The target is dihydrofolate reductase from a member of the Phycisphaerales, and the sequence shown may be a single domain of the protein. The enzyme makes tetrahydrofolate, which cells need to build DNA precursors.

Target sequence: MATVLIAAMGLNRVIGREGDLPWHQPADLAHFKKLTLHHPVIMGRKTFESFEGTLPGRLNIVVTRNQEYRASGADVVASLESAIATGKKKQPKSDIYVAGGGEIYAQALTAADRIELTLIHAQPEGDAEFPGLPAGDFQVTQVRYREPDAANPLAMTFLTLERD

The binder is a nanobody of 121 residues, numbered here sequentially along the chain rather than by an antibody scheme.

Starting binder sequence: QVQLVESGGGSVQAGGSLRLSCAASGYTIKDYVMAWFRQAPGKGDERVAVIYVVLGVTNYADSVKGRFTISQDNAKNTVYLQMNSLKPEDTALYYCASRAVYSPGKLYDNWGQGTQVTVSS

The predicted pose of the binder on its target:
């Protein structure tokens, strides 16, 4: 069982603007669904709300310090540590995915075994970034380039990075 | 040249059912967020249902949850709203809309003309 960060970022490391993705790349979201389906998914409140609803076929775990926050179909917890513990308890054989936002990625990075990172070939404006990786901690083990098409106007590169 | 055209509205007695359709042309809806809105007399717009098939997500307004079902047939490029157990307060002009996943303020940029649903008591 691994802790896996899953993210898409621009070439400038931007991951969001005002709580939304700063691109229209549905193939990246299809990639996200394919990798996360049947796994626990940990996300901050803003990221959870950006999905317009609970992600079906996945254990949704929402991290927020707001004790009054309620989300039907999701487990709401106060910390990343509690989120990981919940995922391990409810799905002990599954990899646990961390889907952002920027603060949650930064907290999870030291515990991450793998990163599934999409590079969107653009430099969008934004107010949230993916954290810098410590030198030498991760190796790229898979690279897959995807050309733009009618539905996906930007090129993308899917990277798998593994610790060590 | 992008169009959304609704159909299936009409009059029905309380407790009845209607199925609304929203046919799209000029673009492929499978890659977009699709929604149904309604505007009752004297009220603002209310989003009653949303679907984004890429993520497998659907969601509903509390006022219709359990009674309405949104669905999408990508081969027909069409979104549906199945409305069951209709109440007089469901009387409204219903329209479909679409937006890209990224849309500042989550603004919908393509709208249909709407179809009238009237529920009599």
């Amino acid at each position: 069982m691994a802790t896996v960060l899953i993210a898409a970022m621009g070439l400038n490391r931007v991951i969001g603007r005002e709580g939304d993705l700063p691109w229209h790349q549905p193939a990246d979201l299809a990639h996200f669904k394919k990798l996360t389906l049947h796994h626990p998914v940990i996300m901050g409140r803003k990221t959870f709300e950006s999905f317009e609803g609970t992600l079906p076929g996945r254990l949704n775990i929402v991290v927020t310090r707001n004790q009054e926050y309620r989300a039907s179909g999701a487990d709401v917890v106060a910390s990343l540590e509690s989120a990981i513990a919940t995922g391990k308890k409810k799905q002990p054989k599954s990899d646990i995915y961390v889907a952002g936002g920027g603060e949650i990625y930064a907290q999870a990075l030291t515990a991450a075994d793998r990163i599934e990172l999409t590079l969107i070939h653009a430099q969008p404006e934004g107010d949230a970034e993916f954290p810098g990786l410590p030198a030498g901690d991760f190796q790229v083990t898979q690279v897959r380039y995807r050309e733009p098409d009618a539905a996906n106007p930007l090129a993308m590169t899917f990277l798998t990075l593994e610790r060590d | 040249q992008v169009q959304l055209v609704e159909s299936g509205g009409g009059s029905v007695q309380a407790g009845g059912s209607l199925r609304l359709s929203c046919a799209a042309s000029g673009y492929t809806i499978k890659d977009y967020v699709m929604a149904w809105f309604r505007q009752a007399p004297g009220k603002g717009d209310e989003r009653v249902a949303v679907i984004y098939v890429v993520l497998g997500v659907t969601n509903y307004a509390d006022s219709v949850k359990g009674r309405f079902t949104i669905s999408q047939d990508n081969a027909k490029n069409t979104v549906y709203l199945q409305m069951n157990s209709l109440k007089p307060e469901d009387t409204a002009l219903y329209y479909c809309a679409s937006r890209a996943v990224y849309s500042p303020g989550k603004l919908y940029d393509n709208w249909g003309q709407g179809t009238q649903v009237t529920v009599s008591s």

All the structures and all the verdicts on binding below were computed; none was measured. In the starting model, the nanobody covered a greasy helical patch of the target (Pro26, Leu29, Ala30, Phe32 and Phe51), the neighbouring loop from Leu21 to His24, and an acidic corner at Glu52. The binder's second loop, CDR2, lay over the helices and the Glu52 corner, with Leu55 touching Leu29, Phe32 and Phe51. Its third loop, CDR3, ran along the Leu21 to His24 stretch. Arg47 and Arg99 of the binder both formed salt bridges with Glu52. Each trial altered one or two binder residues in the best design so far and was compared with that design.

Trial 1 was p.Val101Phe, in CDR3. Val101 had touched the target's Leu29, and its backbone had hydrogen-bonded to His24. In the p.Val101Phe variant, the interaction with the target was predicted to be preserved, so the starting design stayed in place. The binder, however, was modelled in a different pose, with Phe101 against the target's Leu11, Leu119, His121 and Thr157. The result therefore says little about how phenylalanine would suit the original site.

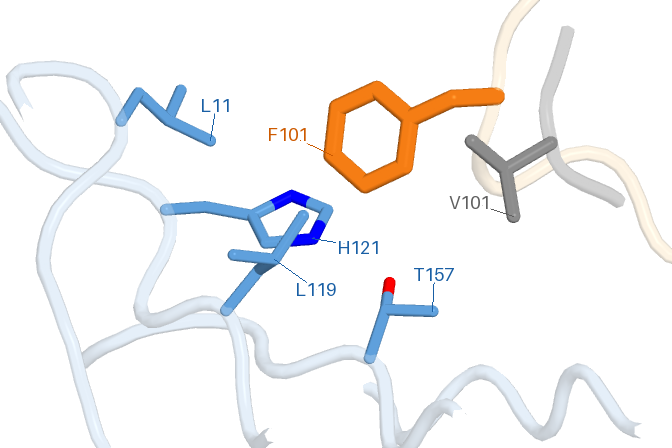
Close-up of p.Val101Phe, with the old binder laid onto the new pose: old side chain gray, new one orange, and the target's Leu11, Leu119, His121 and Thr157 blue. In every panel, a dashed line is a polar contact in that particular model; some don't hold up in repeat predictions, and the text doesn't count them.

Trial 2 was p.Leu107Arg, near the end of CDR3, where Leu107 had no steady contact with the target. The p.Leu107Arg variant was set against the best design so far, and its predicted binding was found to be superior. It became the new best. Arg107 did not reach the target either; the only gain was a contact between the binder's Val101 and the target's Leu21. The contacts do not explain the improvement. An indirect effect on the loop is possible, but the model does not show one.

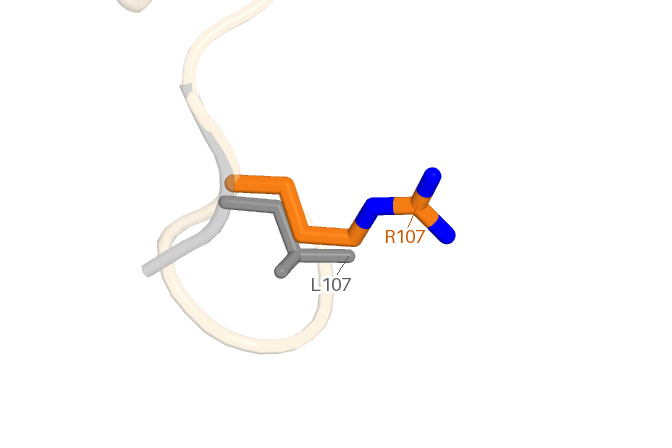
Close-up of p.Leu107Arg, where no target residue is close enough to be drawn.

Trial 3 was p.Leu55Met, in the middle of CDR2. Leu55 sat against the target's Leu29, Phe32 and Phe51, and its backbone hydrogen-bonded to Arg58. With p.Leu55Met introduced, the predicted verdict for binding was impairment, and the change was dropped. Met55 kept every one of those contacts, so the contacts alone give no reason for the loss.

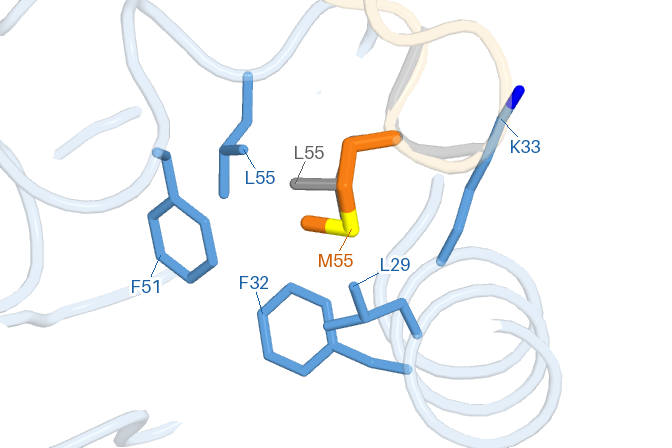
Close-up of p.Leu55Met with the target's Leu29, Phe32, Lys33, Phe51 and Leu55.

Trial 4 was p.Val57Thr + p.Asn59Ser, both in CDR2. Val57 had rested on the target's Glu52 and Gly53, while the Asn59 side chain had hydrogen-bonded to the backbone of Glu52. In the p.Val57Thr + p.Asn59Ser variant, the binder's hold on the target was predicted to be much stronger, and both changes were carried forward. The Thr57 side chain now hydrogen-bonded to the backbone of Phe51 and Glu52 and touched Gly53 and Leu55 of the target. Ser59 kept contact with Glu52 but lost the hydrogen bond. Nearby, the binder's Val50 and Tyr52 gained contacts with Glu52, and Tyr52 also reached Phe51, although Leu55 of the binder gave up its backbone bond to Arg58. Threonine is about the size of valine but carries a hydroxyl, which probably helped beside exposed backbone. The two changes were not tested apart.

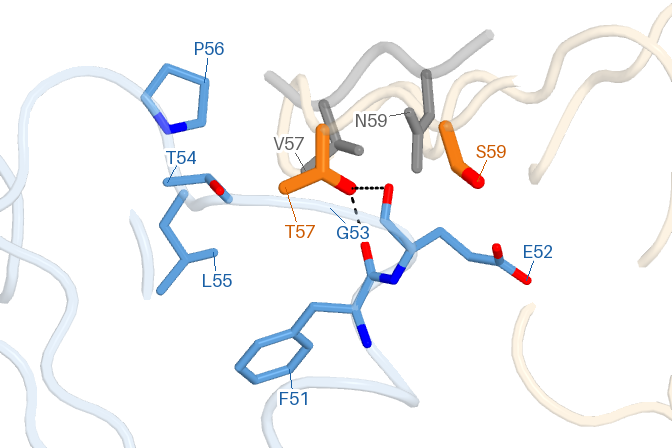
Close-up of p.Val57Thr + p.Asn59Ser with the target's Phe51, Glu52, Gly53, Thr54, Leu55 and Pro56.

Trial 5 was p.Val101Tyr + p.Tyr102Gly, neighbours in CDR3. Val101 touched the target's His24 and Leu29 and bonded to His24 through its backbone; Tyr102 lay on Leu21, Pro22 and Trp23. Affinity for the target after p.Val101Tyr + p.Tyr102Gly was predicted to be improved, and the pair joined the best design so far. Tyr101 kept its place on His24 and Leu29, with a further backbone-to-backbone bond to His24. Gly102 gave up the contacts of the old tyrosine, but its backbone bonded to Arg17. The binder's Arg99 switched its salt bridge from Glu52 to Asp20. A larger aromatic residue beside His24 and Leu29 may have contributed, but the pair cannot be divided.

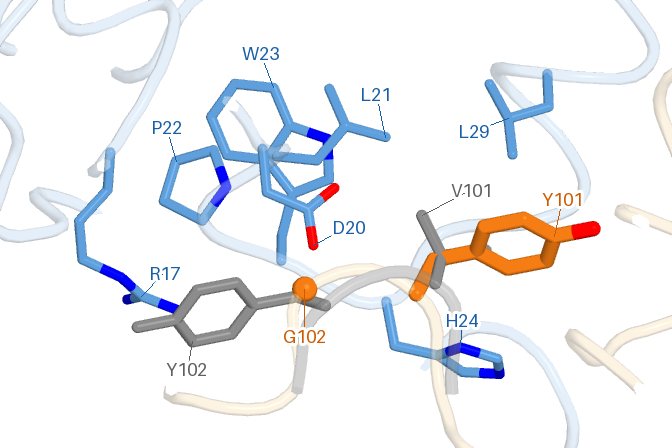
Close-up of p.Val101Tyr + p.Tyr102Gly with the target's Arg17, Asp20, Leu21, Pro22, Trp23, His24 and Leu29.

Trial 6 was p.Tyr52Asn, in CDR2. The Tyr52 side chain hydrogen-bonded to the backbone of the target's Ser50 and lay against Phe51 and Glu52. The effect of p.Tyr52Asn on binding was predicted to be neutral, and Tyr52 was retained. Asn52 made only a marginal contact with Leu29, and the backbone pairing of the binder's Thr58 with Glu52 disappeared. In partial exchange, Arg99 gained a salt bridge with Glu52 and the backbone of Val54 bonded to Lys33. These gains may have offset the loss of the large aromatic side chain.

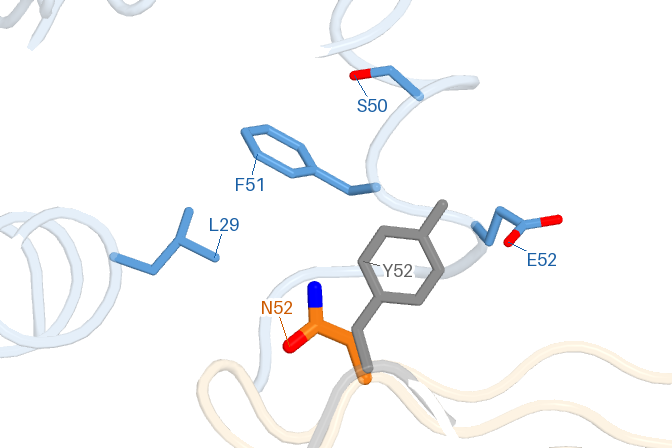
Close-up of p.Tyr52Asn with the target's Leu29, Ser50, Phe51 and Glu52.

Trial 7 was p.Tyr32Asp + p.Gly102Ser, joining CDR1 and CDR3. Tyr32 rested on the target's His24, and the backbone of Gly102 bonded to Arg17. In the p.Tyr32Asp + p.Gly102Ser variant, the interaction with the target was predicted to be greatly weakened, and neither change was kept. Asp32 hardly met His24. Ser102 touched Trp23 and hydrogen-bonded to its backbone, but the bond to Arg17 was gone, as was the backbone pairing of Tyr101 with His24. Replacing an aromatic ring with a small charged group probably cost contact at His24, though the share of each change is unknown.

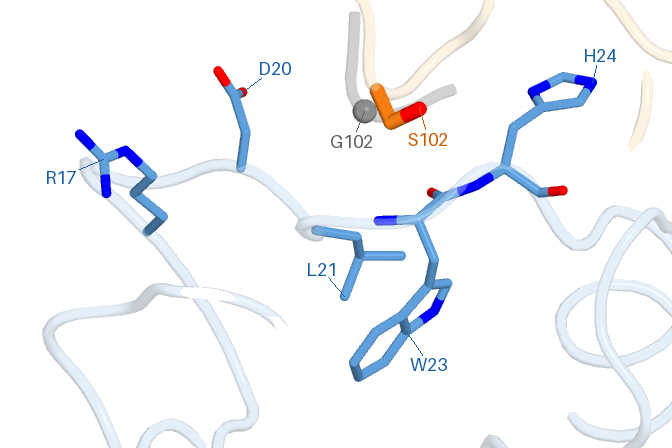
Close-up of p.Gly102Ser with the target's Arg17, Asp20, Leu21, Trp23 and His24.

Trial 8 was p.Thr57Arg. The Thr57 side chain hydrogen-bonded to the backbone of the target's Phe51 and touched Phe51, Gly53 and Leu55. The p.Thr57Arg variant was set against the best design so far, and its predicted binding was found to be far inferior, so Thr57 stayed. Arg57 still hydrogen-bonded to the backbone of Phe51 and Glu52, but it no longer lay against Phe51 or Leu55, and the binder's Tyr52 and Val50 also lost contacts. A long, charged side chain probably fits this spot less well than a compact one.

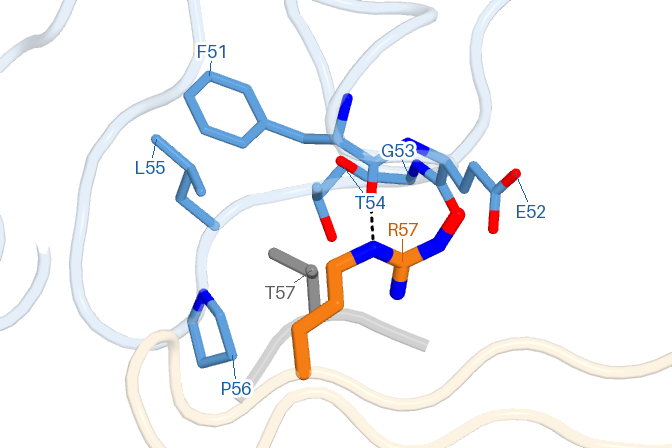
Close-up of p.Thr57Arg with the target's Phe51, Glu52, Gly53, Thr54, Leu55 and Pro56.

Trial 9 was p.Tyr101Glu. Tyr101 lay on the target's His24 and Leu29 and made backbone bonds to His24. With p.Tyr101Glu introduced, the predicted verdict for binding was impairment, and the best design so far was unchanged. Glu101 made more contacts than the tyrosine, touching Leu21, His24, Gln25 and Leu29 and hydrogen-bonding to the backbone of Gln25. The likely cost was the aromatic surface, exchanged for a charged group.

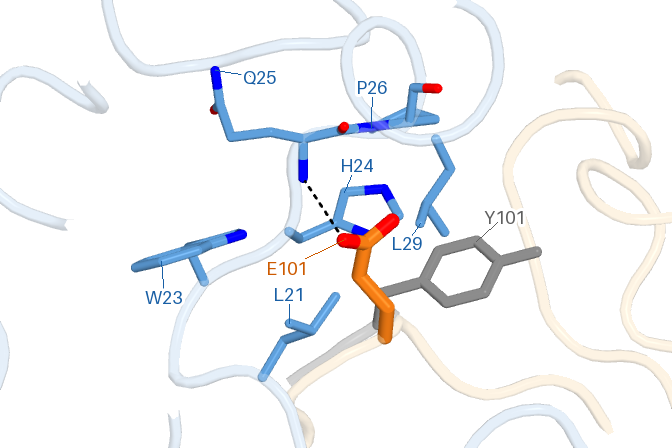
Close-up of p.Tyr101Glu with the target's Leu21, Trp23, His24, Gln25, Pro26 and Leu29.

Trial 10 was p.Val50His + p.Ser59Lys, two CDR2 residues that both touched the target's Glu52. In the p.Val50His + p.Ser59Lys variant, the binder's hold on the target was predicted to be weaker, and both changes were set aside. His50 hydrogen-bonded to Glu52, and Lys59 stayed beside it without forming a salt bridge. Elsewhere, Tyr52 lost its bond to Ser50, and both Thr58 and Tyr101 lost backbone pairings with the target. Those losses may have outweighed the new bond.

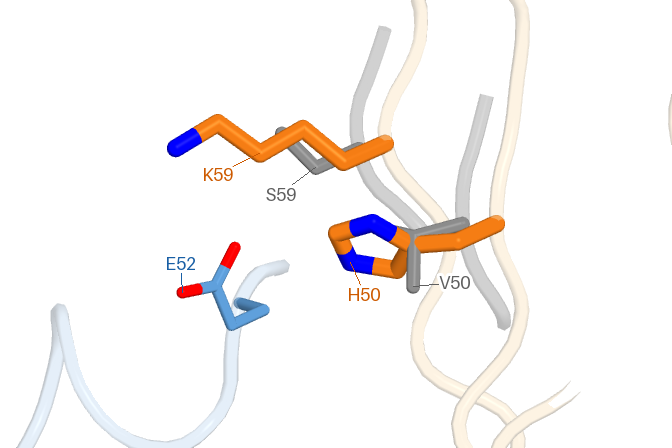
Close-up of p.Val50His + p.Ser59Lys with the target's Glu52.

Trial 11 was p.Leu55Phe + p.Ser59Asp. Leu55 sat on the target's Leu29, Phe32 and Phe51, and Ser59 on Glu52. Affinity for the target after p.Leu55Phe + p.Ser59Asp was predicted to be reduced, and the existing design held its place. Phe55 kept the old contacts and added Lys33 and Leu55 of the target. Asp59 placed a second negative charge close to Glu52, and that repulsion is a plausible cause, though the pair leaves it unproven.

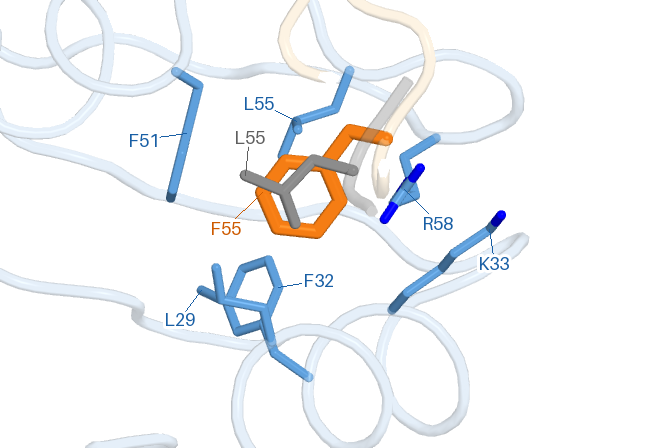
Close-up of p.Leu55Phe with the target's Leu29, Phe32, Lys33, Phe51, Leu55 and Arg58.

Trial 12 was p.Tyr52Asn + p.Tyr101Phe. Tyr52 bonded to the backbone of the target's Ser50 and touched Phe51 and Glu52; Tyr101 lay on His24 and Leu29. The effect of p.Tyr52Asn + p.Tyr101Phe on binding was predicted to be neutral, and neither change was adopted. Asn52 again made little contact. Phe101 stayed on His24 and Leu29 and kept one backbone bond to His24. It retained the aromatic ring without the hydroxyl, which suggests that the hydroxyl mattered little.

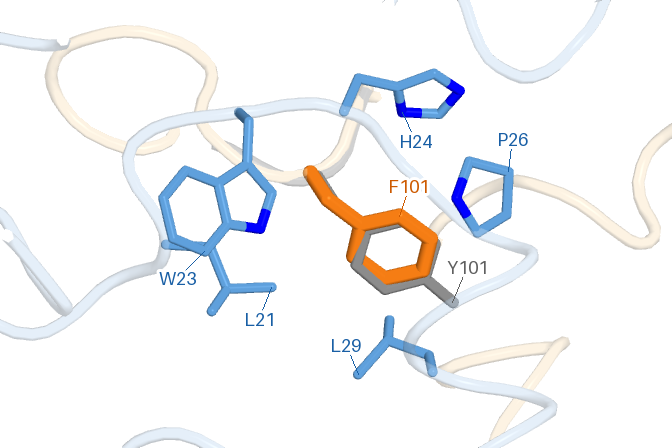
Close-up of p.Tyr101Phe with the target's Leu21, Trp23, His24, Pro26 and Leu29.

Trial 13 was p.Val54Met + p.Ala100Gln. Val54, in CDR2, covered the target's Pro26, Leu29 and Ala30; Ala100, in CDR3, touched His24. In the p.Val54Met + p.Ala100Gln variant, the interaction with the target was predicted to be preserved, and the original pair remained. Met54 and Gln100 made the same contacts as their predecessors. Methionine is also nonpolar, which fits the unchanged contact with the greasy patch.

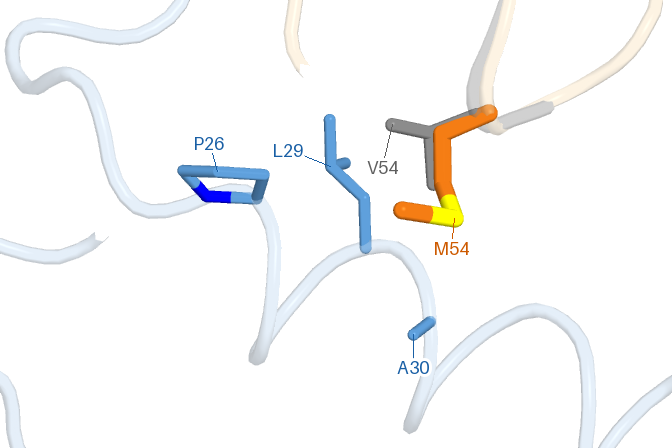
Close-up of p.Val54Met with the target's Pro26, Leu29 and Ala30.

Trial 14 was p.Tyr101Leu + p.Gly102Leu. Tyr101 lay on the target's His24 and Leu29, and the backbone of Gly102 bonded to Arg17. The p.Tyr101Leu + p.Gly102Leu variant was set against the best design so far, and its predicted binding was found to be far inferior; both changes were rejected. Leu101 touched His24, Pro26 and Leu29, and Leu102 reached Pro22 and Trp23. The bond to Arg17 was lost, Tyr52 let go of Ser50, and Arg99 returned from Asp20 to Glu52. Extra greasy contact evidently did not make up for these losses, but the pair does not show which change did the harm.

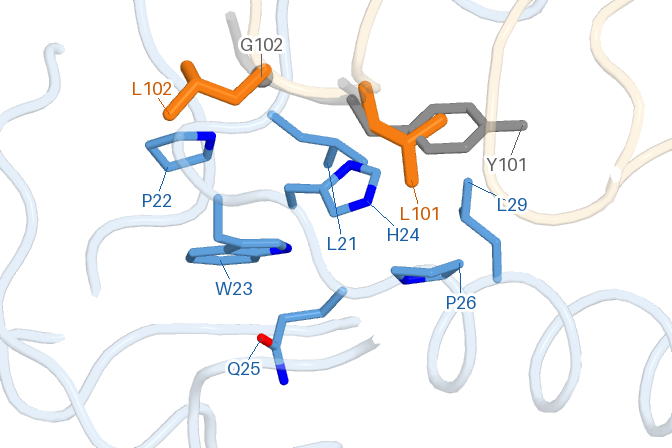
Close-up of p.Tyr101Leu + p.Gly102Leu with the target's Leu21, Pro22, Trp23, His24, Gln25, Pro26 and Leu29.

Trial 15 was p.Ala100Gly, which removed the small side chain that touched the target's His24. With p.Ala100Gly introduced, the predicted verdict for binding was no change, and Ala100 was kept. Gly100 made almost no contact with His24, so the methyl group probably contributed little.

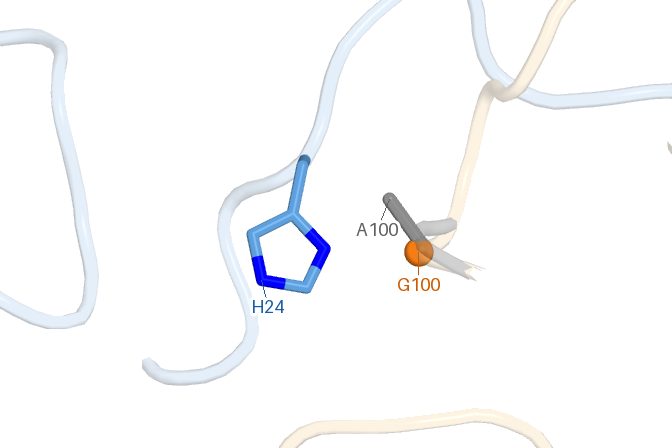
Close-up of p.Ala100Gly with the target's His24.

The overall best was therefore the design reached in trial 5, which carries p.Leu107Arg + p.Val57Thr + p.Asn59Ser + p.Val101Tyr + p.Tyr102Gly. Its binding was predicted to be far stronger than that of the starting design.

Final binder sequence: QVQLVESGGGSVQAGGSLRLSCAASGYTIKDYVMAWFRQAPGKGDERVAVIYVVLGTTSYADSVKGRFTISQDNAKNTVYLQMNSLKPEDTALYYCASRAYGSPGKRYDNWGQGTQVTVSS

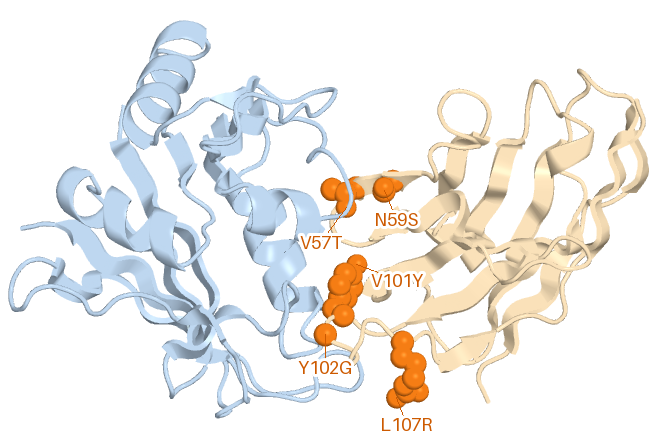
The whole final complex, with the target pale blue, the binder pale orange, and the side chains that differ from the start shown as orange spheres.

What the predictions favored at this site was a compact, well-matched CDR2 and an aromatic residue in CDR3. At position 57, a small side chain with a hydroxyl suited the backbone around the target's Phe51 and Glu52, and arginine, tested alone, did not. At position 55, leucine was the best choice seen over Leu29, Phe32 and Phe51: methionine alone was worse, and phenylalanine was worse in company with another change. Position 54 needed a nonpolar side chain over Pro26, Leu29 and Ala30, and valine and methionine appeared to serve equally.

At position 101, an aromatic residue against His24 and Leu29 was favored. Tyrosine and phenylalanine seemed interchangeable, while glutamate was worse. Glycine at 102 looked worth keeping, since both replacements came in pairs that fell far, though neither was tested alone. The same doubt covers Tyr32, whose ring met His24. Positions 52 and 100 were tolerant, and arginine at 107 helped for reasons the contacts do not show.

Around the target's acidic Glu52, the binder's Arg47 and Lys106 supplied positive charge in the final model, though neither was varied. Small, uncharged Ser59 was the best residue seen there, and adding negative charge is best avoided. Arg99 moved between Asp20 and Glu52 in variants that held and variants that failed, so its choice of partner was a poor guide. Nor was a longer list of contacts: Glu101 gained several and was still predicted to bind less well.